Target, prophage pi2 protein 38 from Eubacteriales (possibly one domain of it): MTQIELCNQLKTIGYPVAYHHFTTSPDPPYIVYIRTTDDNISSDYKVHGKFKNYQVELYTVKKDLEAERKIEEILNTIDPEYKTFEEYIQSEQMYQVVYQIKVIERR

Starting binder, a nanobody: QVQLVESGGGLVQAGDSLRLSCAASGRHITFYAMGWFRQAPGKERERVASIEGFDSSTDYADSVKGRFTISRDNAKRTLYLQMNTLKPEDTAVYYCAAKRGSDYDYWGQGTQVTVSS

The predicted pose of the binder on its target:
């Protein structure tokens, strides 16, 4: 799965999606995703599978189990062993759920 | 829009302890990794300690193992460096740095630590 394919799957949820950050943050819910590992394995490997790590961040005003379910359905098809972390961001008055996924990217 | 702000530096005697703090200010951003770096006059900047993601995986330079402890308070969004048994060779400007993606792209202004013998 490529970064573009991941972005497209996240977009099917219907919330705004951005890589790394939004220039101007939309109203929640919204999704940000980012690649978190150094590219120690060149994408020039045409025959080798590579793990790429992503962090997917969900932002909501209230604890939103339906929004979480929508993301988790997608992530279960990609990396069913994804790790989660939740935080309330006091300065923004929002919940953040962070998903850490490992993605096999083949060329 | 995001700044890392270090504090807690100063002048101390050899054998003393200091605790450095680093707070993120401005817009909230979740970092994959954070770390402390230092630069002594005439030397290249070196990594002192790092903490990765939210699983708290830590790593230390050999020169500080057993003396320094990195930690993170998620509720306060603050990174700490506890520095024990300080030596004159620990004298440097200490920088807080953070990695949102794959590189350390966020840096504080630095805080001076001076250890006199």
């Amino acid at each position: 799965m490529t970064q573009i394919e991941l972005c497209n799957q996240l977009k099917t949820i219907g919330y705004p999606v951005a890589y790394h950050h939004f220039t101007t943050s939309p109203d929640p819910p919204y999704i940000v995703y980012i690649r978190t590992t150094d590219d120690n394995i060149s994408s020039d490997y045409k025959v080798h599978g590579k793990f790429k790590n992503y962090q997917v961040e969900l932002y909501t005003v209230k604890k939103d189990l339906e929004a979480e379910r929508k993301i988790e359905e997608i992530l279960n098809t990609i990396d069913p062993e994804y790790k989660t972390f939740e935080e309330y961001i006091q300065s923004e008055q929002m919940y953040q759920v962070v998903y850490q996924i490992k993605v096999i990217e083949r060329r | 829009q995001v700044q890392l702000v270090e504090s807690g530096g100063g002048l101390v005697q050899a054998g003393d302890s200091l605790r450095l703090s680093c707070a993120a200010s401005g817009r909230h951003i979740t970092f994959y990794a954070m770390g402390w770096f230092r630069q002594a006059p005439g030397k290249e900047r070196e990594r002192v300690a790092s903490i990765e993601g939210f699983d708290s995986s830590t790593d230390y330079a050999d020169s500080v193992k057993g003396r320094f402890t990195i930690s993170r308070d998620n509720a306060k969004r603050t990174l700490y460096l506890q520095m024990n048994t300080l030596k004159p060779e620990d004298t440097a400007v200490y920088y807080c740095a953070a990695k949102r993606g794959s590189d350390y792209d966020y840096w504080g202004q630095g805080t001076q630590v001076t250890v006199s013998s």

The site spans target strands bearing Ile34, Arg35, Gln55, Glu57, Phe85 and Val98, loop residue His20, and a loop from Thr36 to Asn40 that includes the acidic Asp38 and Asp39. Numbering is sequential along each chain, not by an antibody scheme. All structures and binding outcomes here are computed, and none has been measured. Each mutant is made from and compared with the incumbent, the best design so far.

Binder Gly101, in CDR3, grazes target Ile34, Arg35 and Thr36. What does Gly101Thr do?

Prediction: It is predicted to impair binding, and the mutant finds no reliable pose. A branched side chain may not fit so near the target backbone. Gly101 stays.

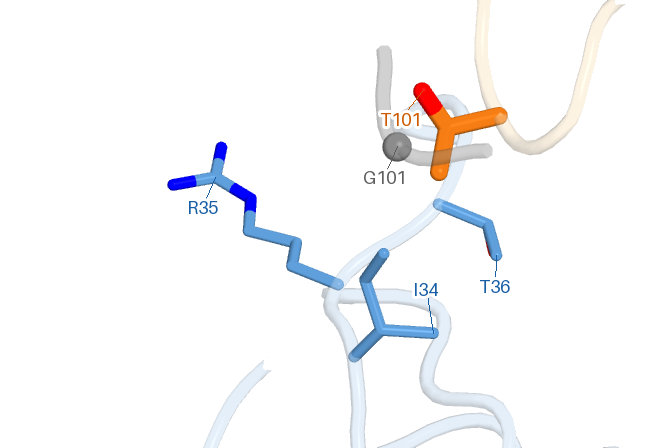
Gly101Thr beside target Ile34, Arg35 and Thr36, with the old side chain gray, the new one orange and target residues blue. In every panel, a dashed line is a polar contact in that particular model; the discussion ignores those that don't recur across predictions.

Binder Phe54, in CDR2, rests on target Phe85 and Val98, while CDR3's Tyr106 brushes target His20. How does Phe54Arg/Tyr106Arg fare?

Prediction: The pair is predicted to impair binding severely, leaving no dependable pose. A charge probably suits that hydrophobic patch poorly, though neither edit is isolated. Both are dropped.

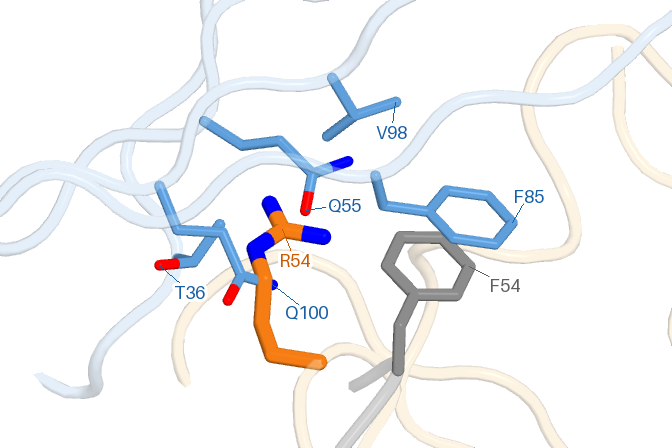
Phe54Arg, overlaid on the earlier pose, with target Thr36, Gln55, Phe85, Val98 and Gln100.

Binder Gly53 (CDR2) skims target Gln100, and binder Lys99 (CDR3) skims target Asp38. What follows from Gly53Leu/Lys99Arg?

Prediction: This mutant is predicted to improve binding and becomes the incumbent. Leu53 makes no lasting target contact and Arg99 only brushes target Thr36 and Thr37, but binder Tyr32 now reaches target Gln55, Glu57 and Val98. The benefit may come indirectly, from resettled loops.

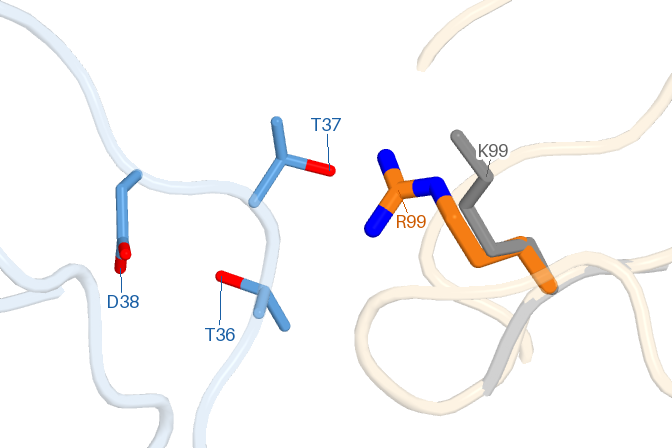
Lys99Arg near target Thr36, Thr37 and Asp38.

Binder Tyr32 (CDR1) lies against target Ile34, Thr36, Gln55, Val98 and Glu57, hydrogen-bonding to the last. Binder Ser102 (CDR3) lightly meets target Arg35, Thr36 and Thr37. What about Tyr32Asn/Ser102Glu?

Prediction: Together they are predicted to improve binding, and both carry forward. Asn32 hydrogen-bonds to target Gln55, while Glu102 settles along target residues 35 to 37 and forms a salt bridge with Arg35. Well-matched polar partners seem to outweigh the lost aromatic packing, though the credit cannot be divided.

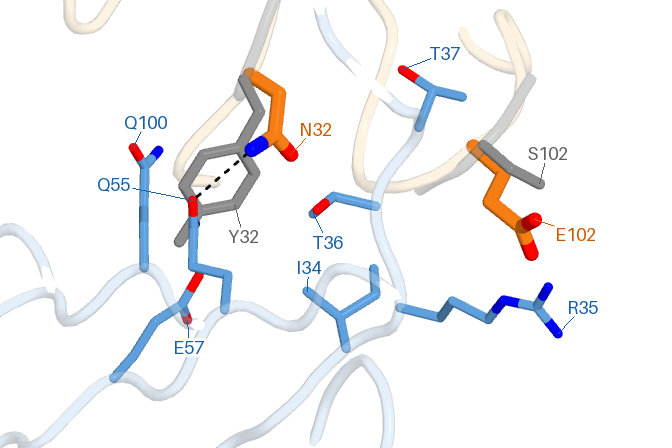
Tyr32Asn/Ser102Glu among target Ile34, Arg35, Thr36, Thr37, Gln55, Glu57 and Gln100.

Binder Leu53 has no persistent partner on the target. What happens with Leu53Gly?

Prediction: The reversion is predicted to impair binding, so leucine remains. Glycine has no partner either, and contacts do not explain the result. Leucine may steady CDR2.

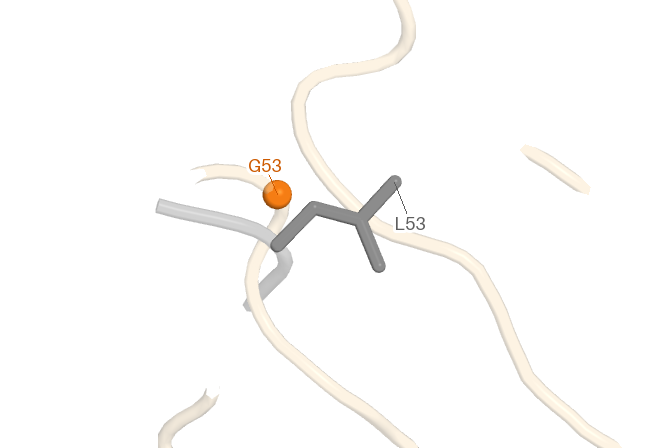
Leu53Gly, with no target residue near enough to draw.

Binder Asp55, in CDR2, sits near the like charge of target Asp39. How does Asp55Ser compare?

Prediction: Serine is predicted to improve binding and joins the incumbent. It makes no regular target contact, so relief of repulsion is the likely reason.

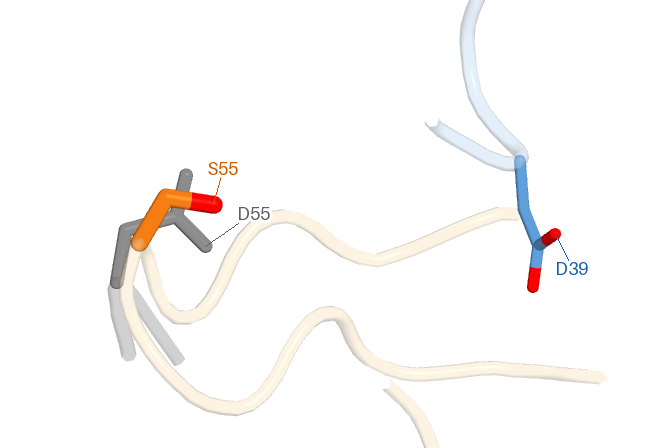
Asp55Ser near target Asp39.

Binder Ser50 (CDR2) hydrogen-bonds to target Asp39. Binder Arg100 (CDR3) hydrogen-bonds to the target's His20 backbone, leans on Ile34 and forms a salt bridge with Glu57. What does Ser50Ala/Arg100Pro do?

Prediction: It is predicted to impair binding greatly and is discarded. Ala50 only grazes target Ile41, and Pro100 lies against target His20 and Ile34. Neither side chain can hydrogen-bond, and the lost polar links probably outweigh the remaining packing.

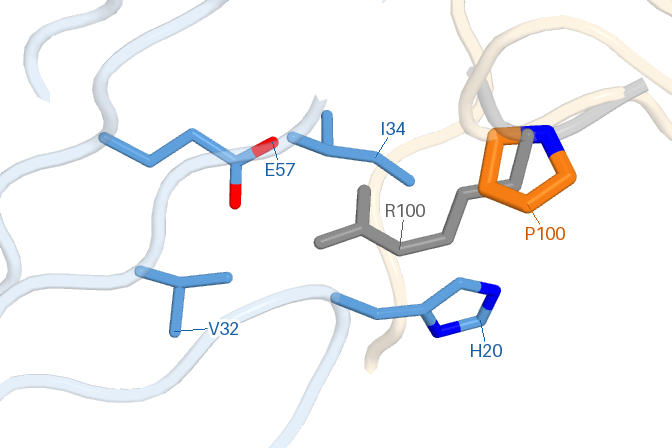
Arg100Pro with target His20, Val32, Ile34 and Glu57.

Binder Gly101 now shares a backbone hydrogen bond with target Thr37. What is expected of Gly101Leu?

Prediction: Leucine is predicted to impair binding sharply, with no trustworthy pose. As with threonine, a side chain probably obstructs the close backbone approach. Glycine is retained.

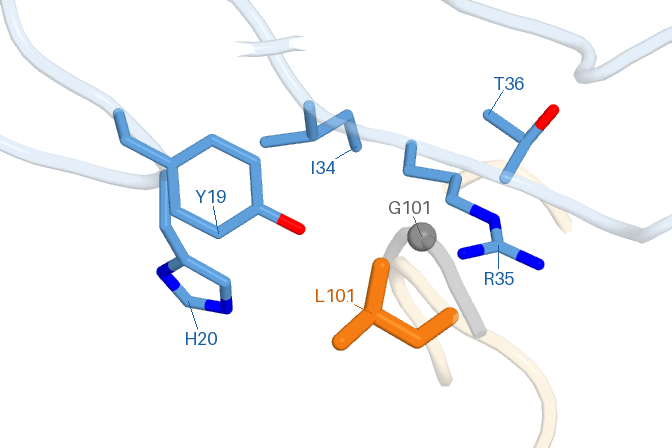
Gly101Leu with target Tyr19, His20, Ile34, Arg35 and Thr36.

Binder Phe54 currently covers target Phe85, Val98 and Gln100. How does Phe54Leu fare?

Prediction: The edit is predicted to impair binding and is not kept. Leucine meets the same three residues, but binder Gly101 loses its bond to target Thr37. A flat ring may fill the patch better.

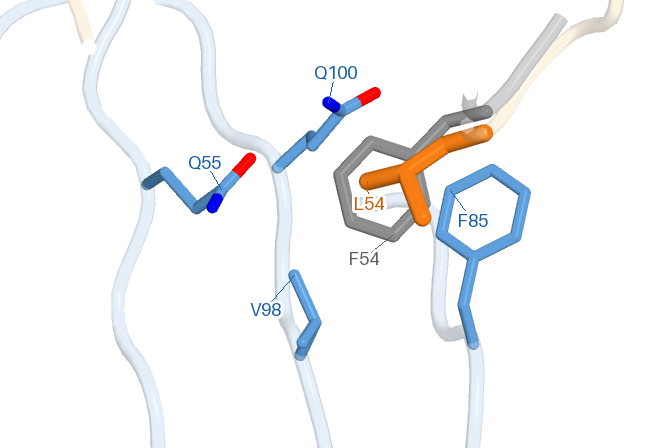
Phe54Leu against target Gln55, Phe85, Val98 and Gln100.

With binder Phe54 on that same patch, what does Phe54Tyr do?

Prediction: Binding is predicted to stay about level, and the incumbent stands. Tyrosine retains target Phe85 and Val98 but not Gln100. The Gly101 bond disappears here too, so its loss alone seems not to explain leucine's penalty; the ring is the likelier difference.

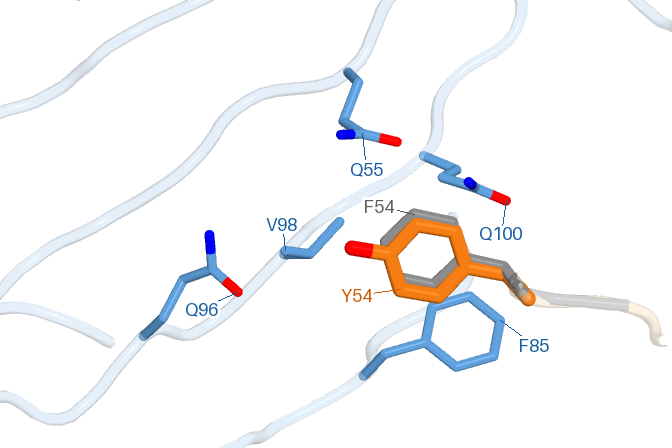
Phe54Tyr against target Gln55, Phe85, Gln96, Val98 and Gln100.

Binder Glu52, in CDR2, lies near the negative charges of target Asp38 and Asp39, touching the former and hydrogen-bonding to the latter's backbone. What follows from Glu52Ile?

Prediction: Isoleucine is predicted to impair binding markedly, so Glu52 stays. Ile52 rests against target Asp39 and Asn40 without that bond, while binder Ser50 and framework Arg47 lose contacts with Asp39, and binder Asn32 its bond to target Gln55. Glutamate apparently supports a network worth more than its repulsion costs.

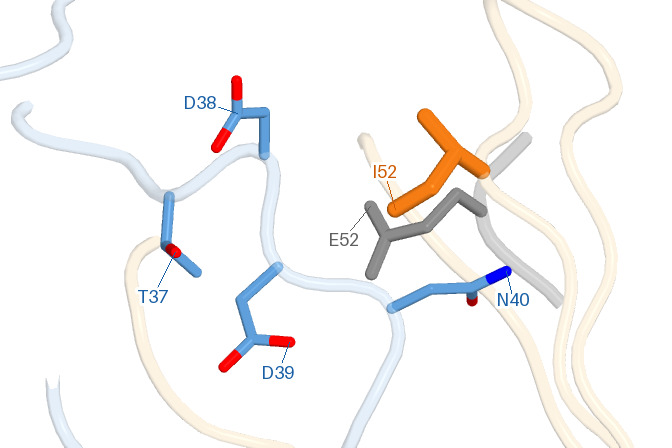
Glu52Ile beside target Thr37, Asp38, Asp39 and Asn40.

Binder Thr30 (CDR1) hydrogen-bonds to target Gln96, and binder Phe54 covers target Phe85, Val98 and Gln100. What about Thr30Glu/Phe54Leu?

Prediction: The combination is predicted to impair binding heavily and is set aside. Leu54 keeps target Phe85 and Val98. Glu30 touches target Gln96 without the hydrogen bond and approaches the acidic Glu87, which may explain a larger loss than with Phe54Leu alone.

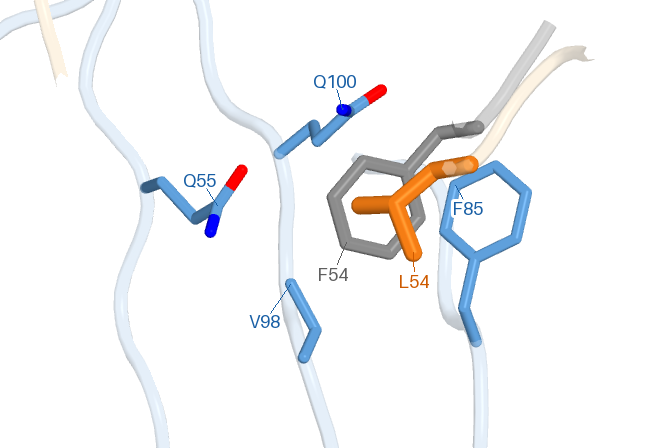
Phe54Leu with target Gln55, Phe85, Val98 and Gln100.

Binder Asn32 bonds to target Gln55, while binder Glu102 lies along target Thr36 and pairs with Arg35. How does Asn32Ser/Glu102Tyr compare?

Prediction: It is predicted to impair binding substantially, and neither edit survives. Ser32 falls out of contact. Tyr102 touches target Thr37 and hydrogen-bonds to Arg35, but cannot form a salt bridge. Binder Arg47 and Ser50 also release target Asp39, suggesting a wider shift.

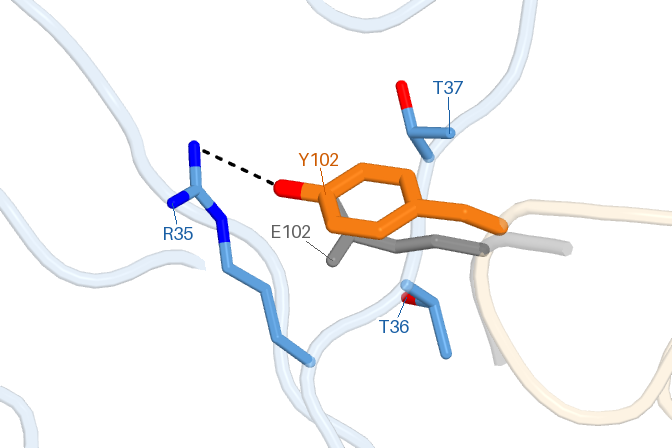
Glu102Tyr beside target Arg35, Thr36 and Thr37.

Binder Arg100 and Glu102 form salt bridges with target Glu57 and Arg35, respectively. What does Arg100Phe/Glu102Val do?

Prediction: This mutant is predicted to impair binding severely and has no credible pose. Hydrophobic replacements probably leave both target charges unpartnered. The incumbent holds.

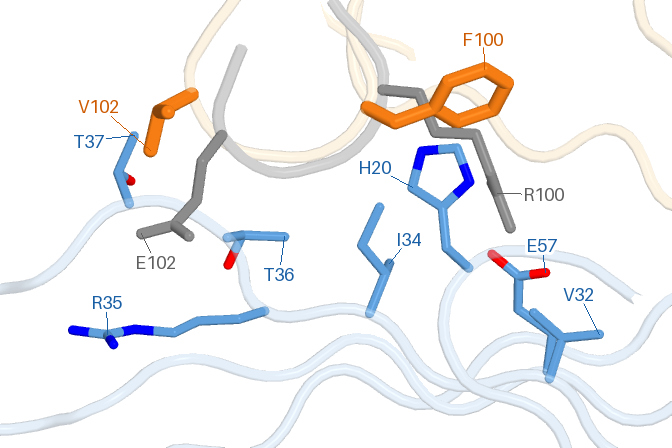
Arg100Phe/Glu102Val with target His20, Val32, Ile34, Arg35, Thr36, Thr37 and Glu57.

Binder Arg99 now lies against target Thr37, bonds to its backbone and pairs with Asp39. Binder Arg100 engages target His20, Ile34 and Glu57. What is expected of Arg99Tyr/Arg100His?

Prediction: A large impairment of binding is predicted, with the pose unresolved. Tyrosine is neutral and histidine mostly so, which probably forfeits both salt bridges. Both arginines remain.

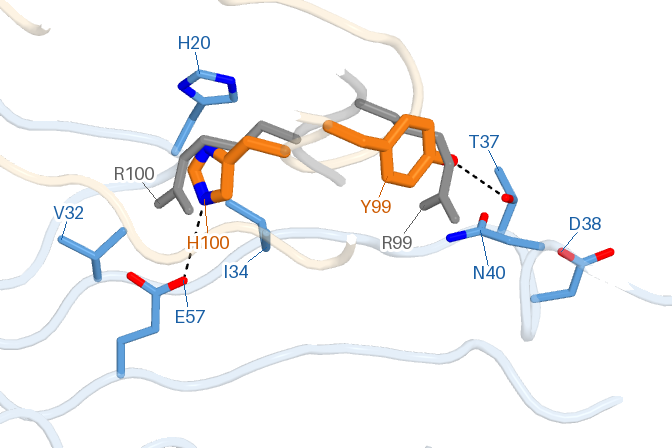
Arg99Tyr/Arg100His with target His20, Val32, Ile34, Thr37, Asp38, Asn40 and Glu57.

Binder Phe54 sits on target Phe85, Val98 and Gln100, and binder Arg99 holds target Thr37 and Asp39. How does Phe54Tyr/Arg99Ser fare?

Prediction: The pair is predicted to impair binding greatly and is dropped. Tyr54 keeps those contacts and adds target Gln55, whereas Ser99 has no firm partner and binder Arg47 also loses target Asp39. Since Phe54Tyr alone changes little, losing Arg99 is the probable cause.

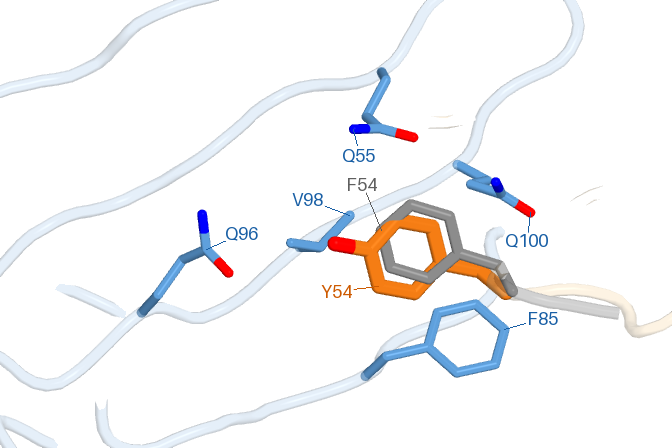
Phe54Tyr with target Gln55, Phe85, Gln96, Val98 and Gln100.

Binder Phe54 occupies the target's Phe85 patch, and binder Arg100 links target His20, Ile34 and Glu57. What happens with Phe54Glu/Arg100Tyr?

Prediction: These edits are predicted to impair binding strongly, leaving the incumbent in place. Glu54 touches target Phe85 and Gln100 but loses Val98. Tyr100 meets all three of arginine's partners, with a hydrogen bond to Glu57 replacing the salt bridge. Either the misplaced charge or the missing one could be responsible.

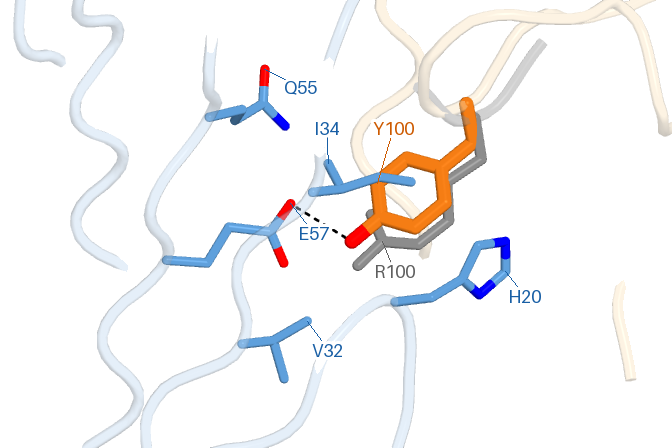
Arg100Tyr with target His20, Val32, Ile34, Gln55 and Glu57.

Binder Asn32 bonds to target Gln55, and binder Glu52 to the target's Asp39 backbone. What follows from Asn32Tyr/Glu52Pro?

Prediction: The mutant is predicted to impair binding drastically, yields no convincing pose and is discarded. Earlier designs accommodate Tyr32, so suspicion leans toward proline, which cannot make glutamate's bond and may distort CDR2, although it is not tested alone.

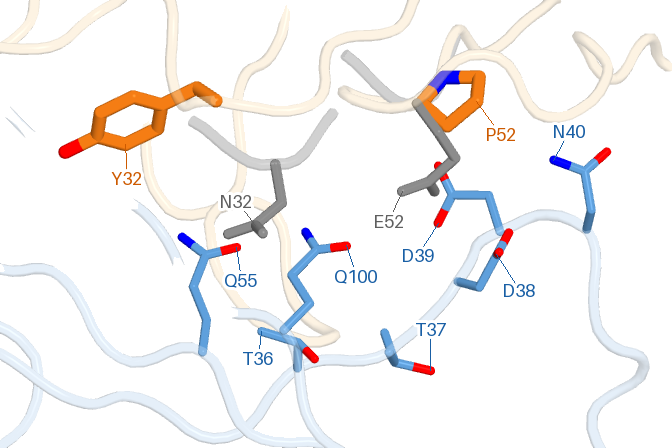
Asn32Tyr/Glu52Pro, overlaid on the earlier pose, with target residues Thr36 through Asn40, Gln55 and Gln100.

The best design overall carries Tyr32Asn/Gly53Leu/Asp55Ser/Lys99Arg/Ser102Glu. It is predicted to bind far better than the start, with a confidently modelled interface.

Final sequence: QVQLVESGGGLVQAGDSLRLSCAASGRHITFNAMGWFRQAPGKERERVASIELFSSSTDYADSVKGRFTISRDNAKRTLYLQMNTLKPEDTAVYYCAARRGEDYDYWGQGTQVTVSS

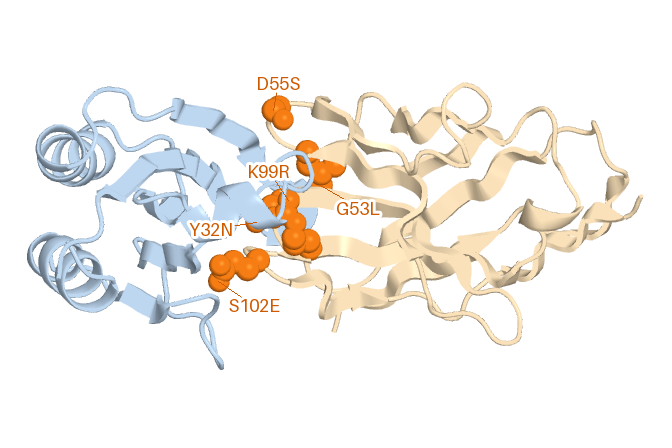
The final complex, with the target pale blue, the binder pale orange and side chains that differ from the start as orange spheres.

Against this target, the predictions favor a CDR3 with matched charges: binder Arg99 for target Asp39, Arg100 for target Glu57 and Glu102 for target Arg35, with Gly101 letting the backbones meet at target Thr37. Binder Arg47, Ser50, Glu52 and Tyr104 complete a polar network around target Asp39. Binder position 54 does best with an aromatic ring over target Phe85 and Val98. In CDR1, His28 rests on target Ile89, while the small polar Thr30 and Asn32 bond to target Gln96 and Gln55. Leucine is preferred to glycine at binder position 53, and serine to aspartate at 55.

The predictions disfavor adding a side chain at binder position 101 or swapping Glu52 for a nonpolar residue. On evidence from combined edits, they also disfavor removing the CDR3 salt bridges, placing a charge at 54 or putting an acid at 30.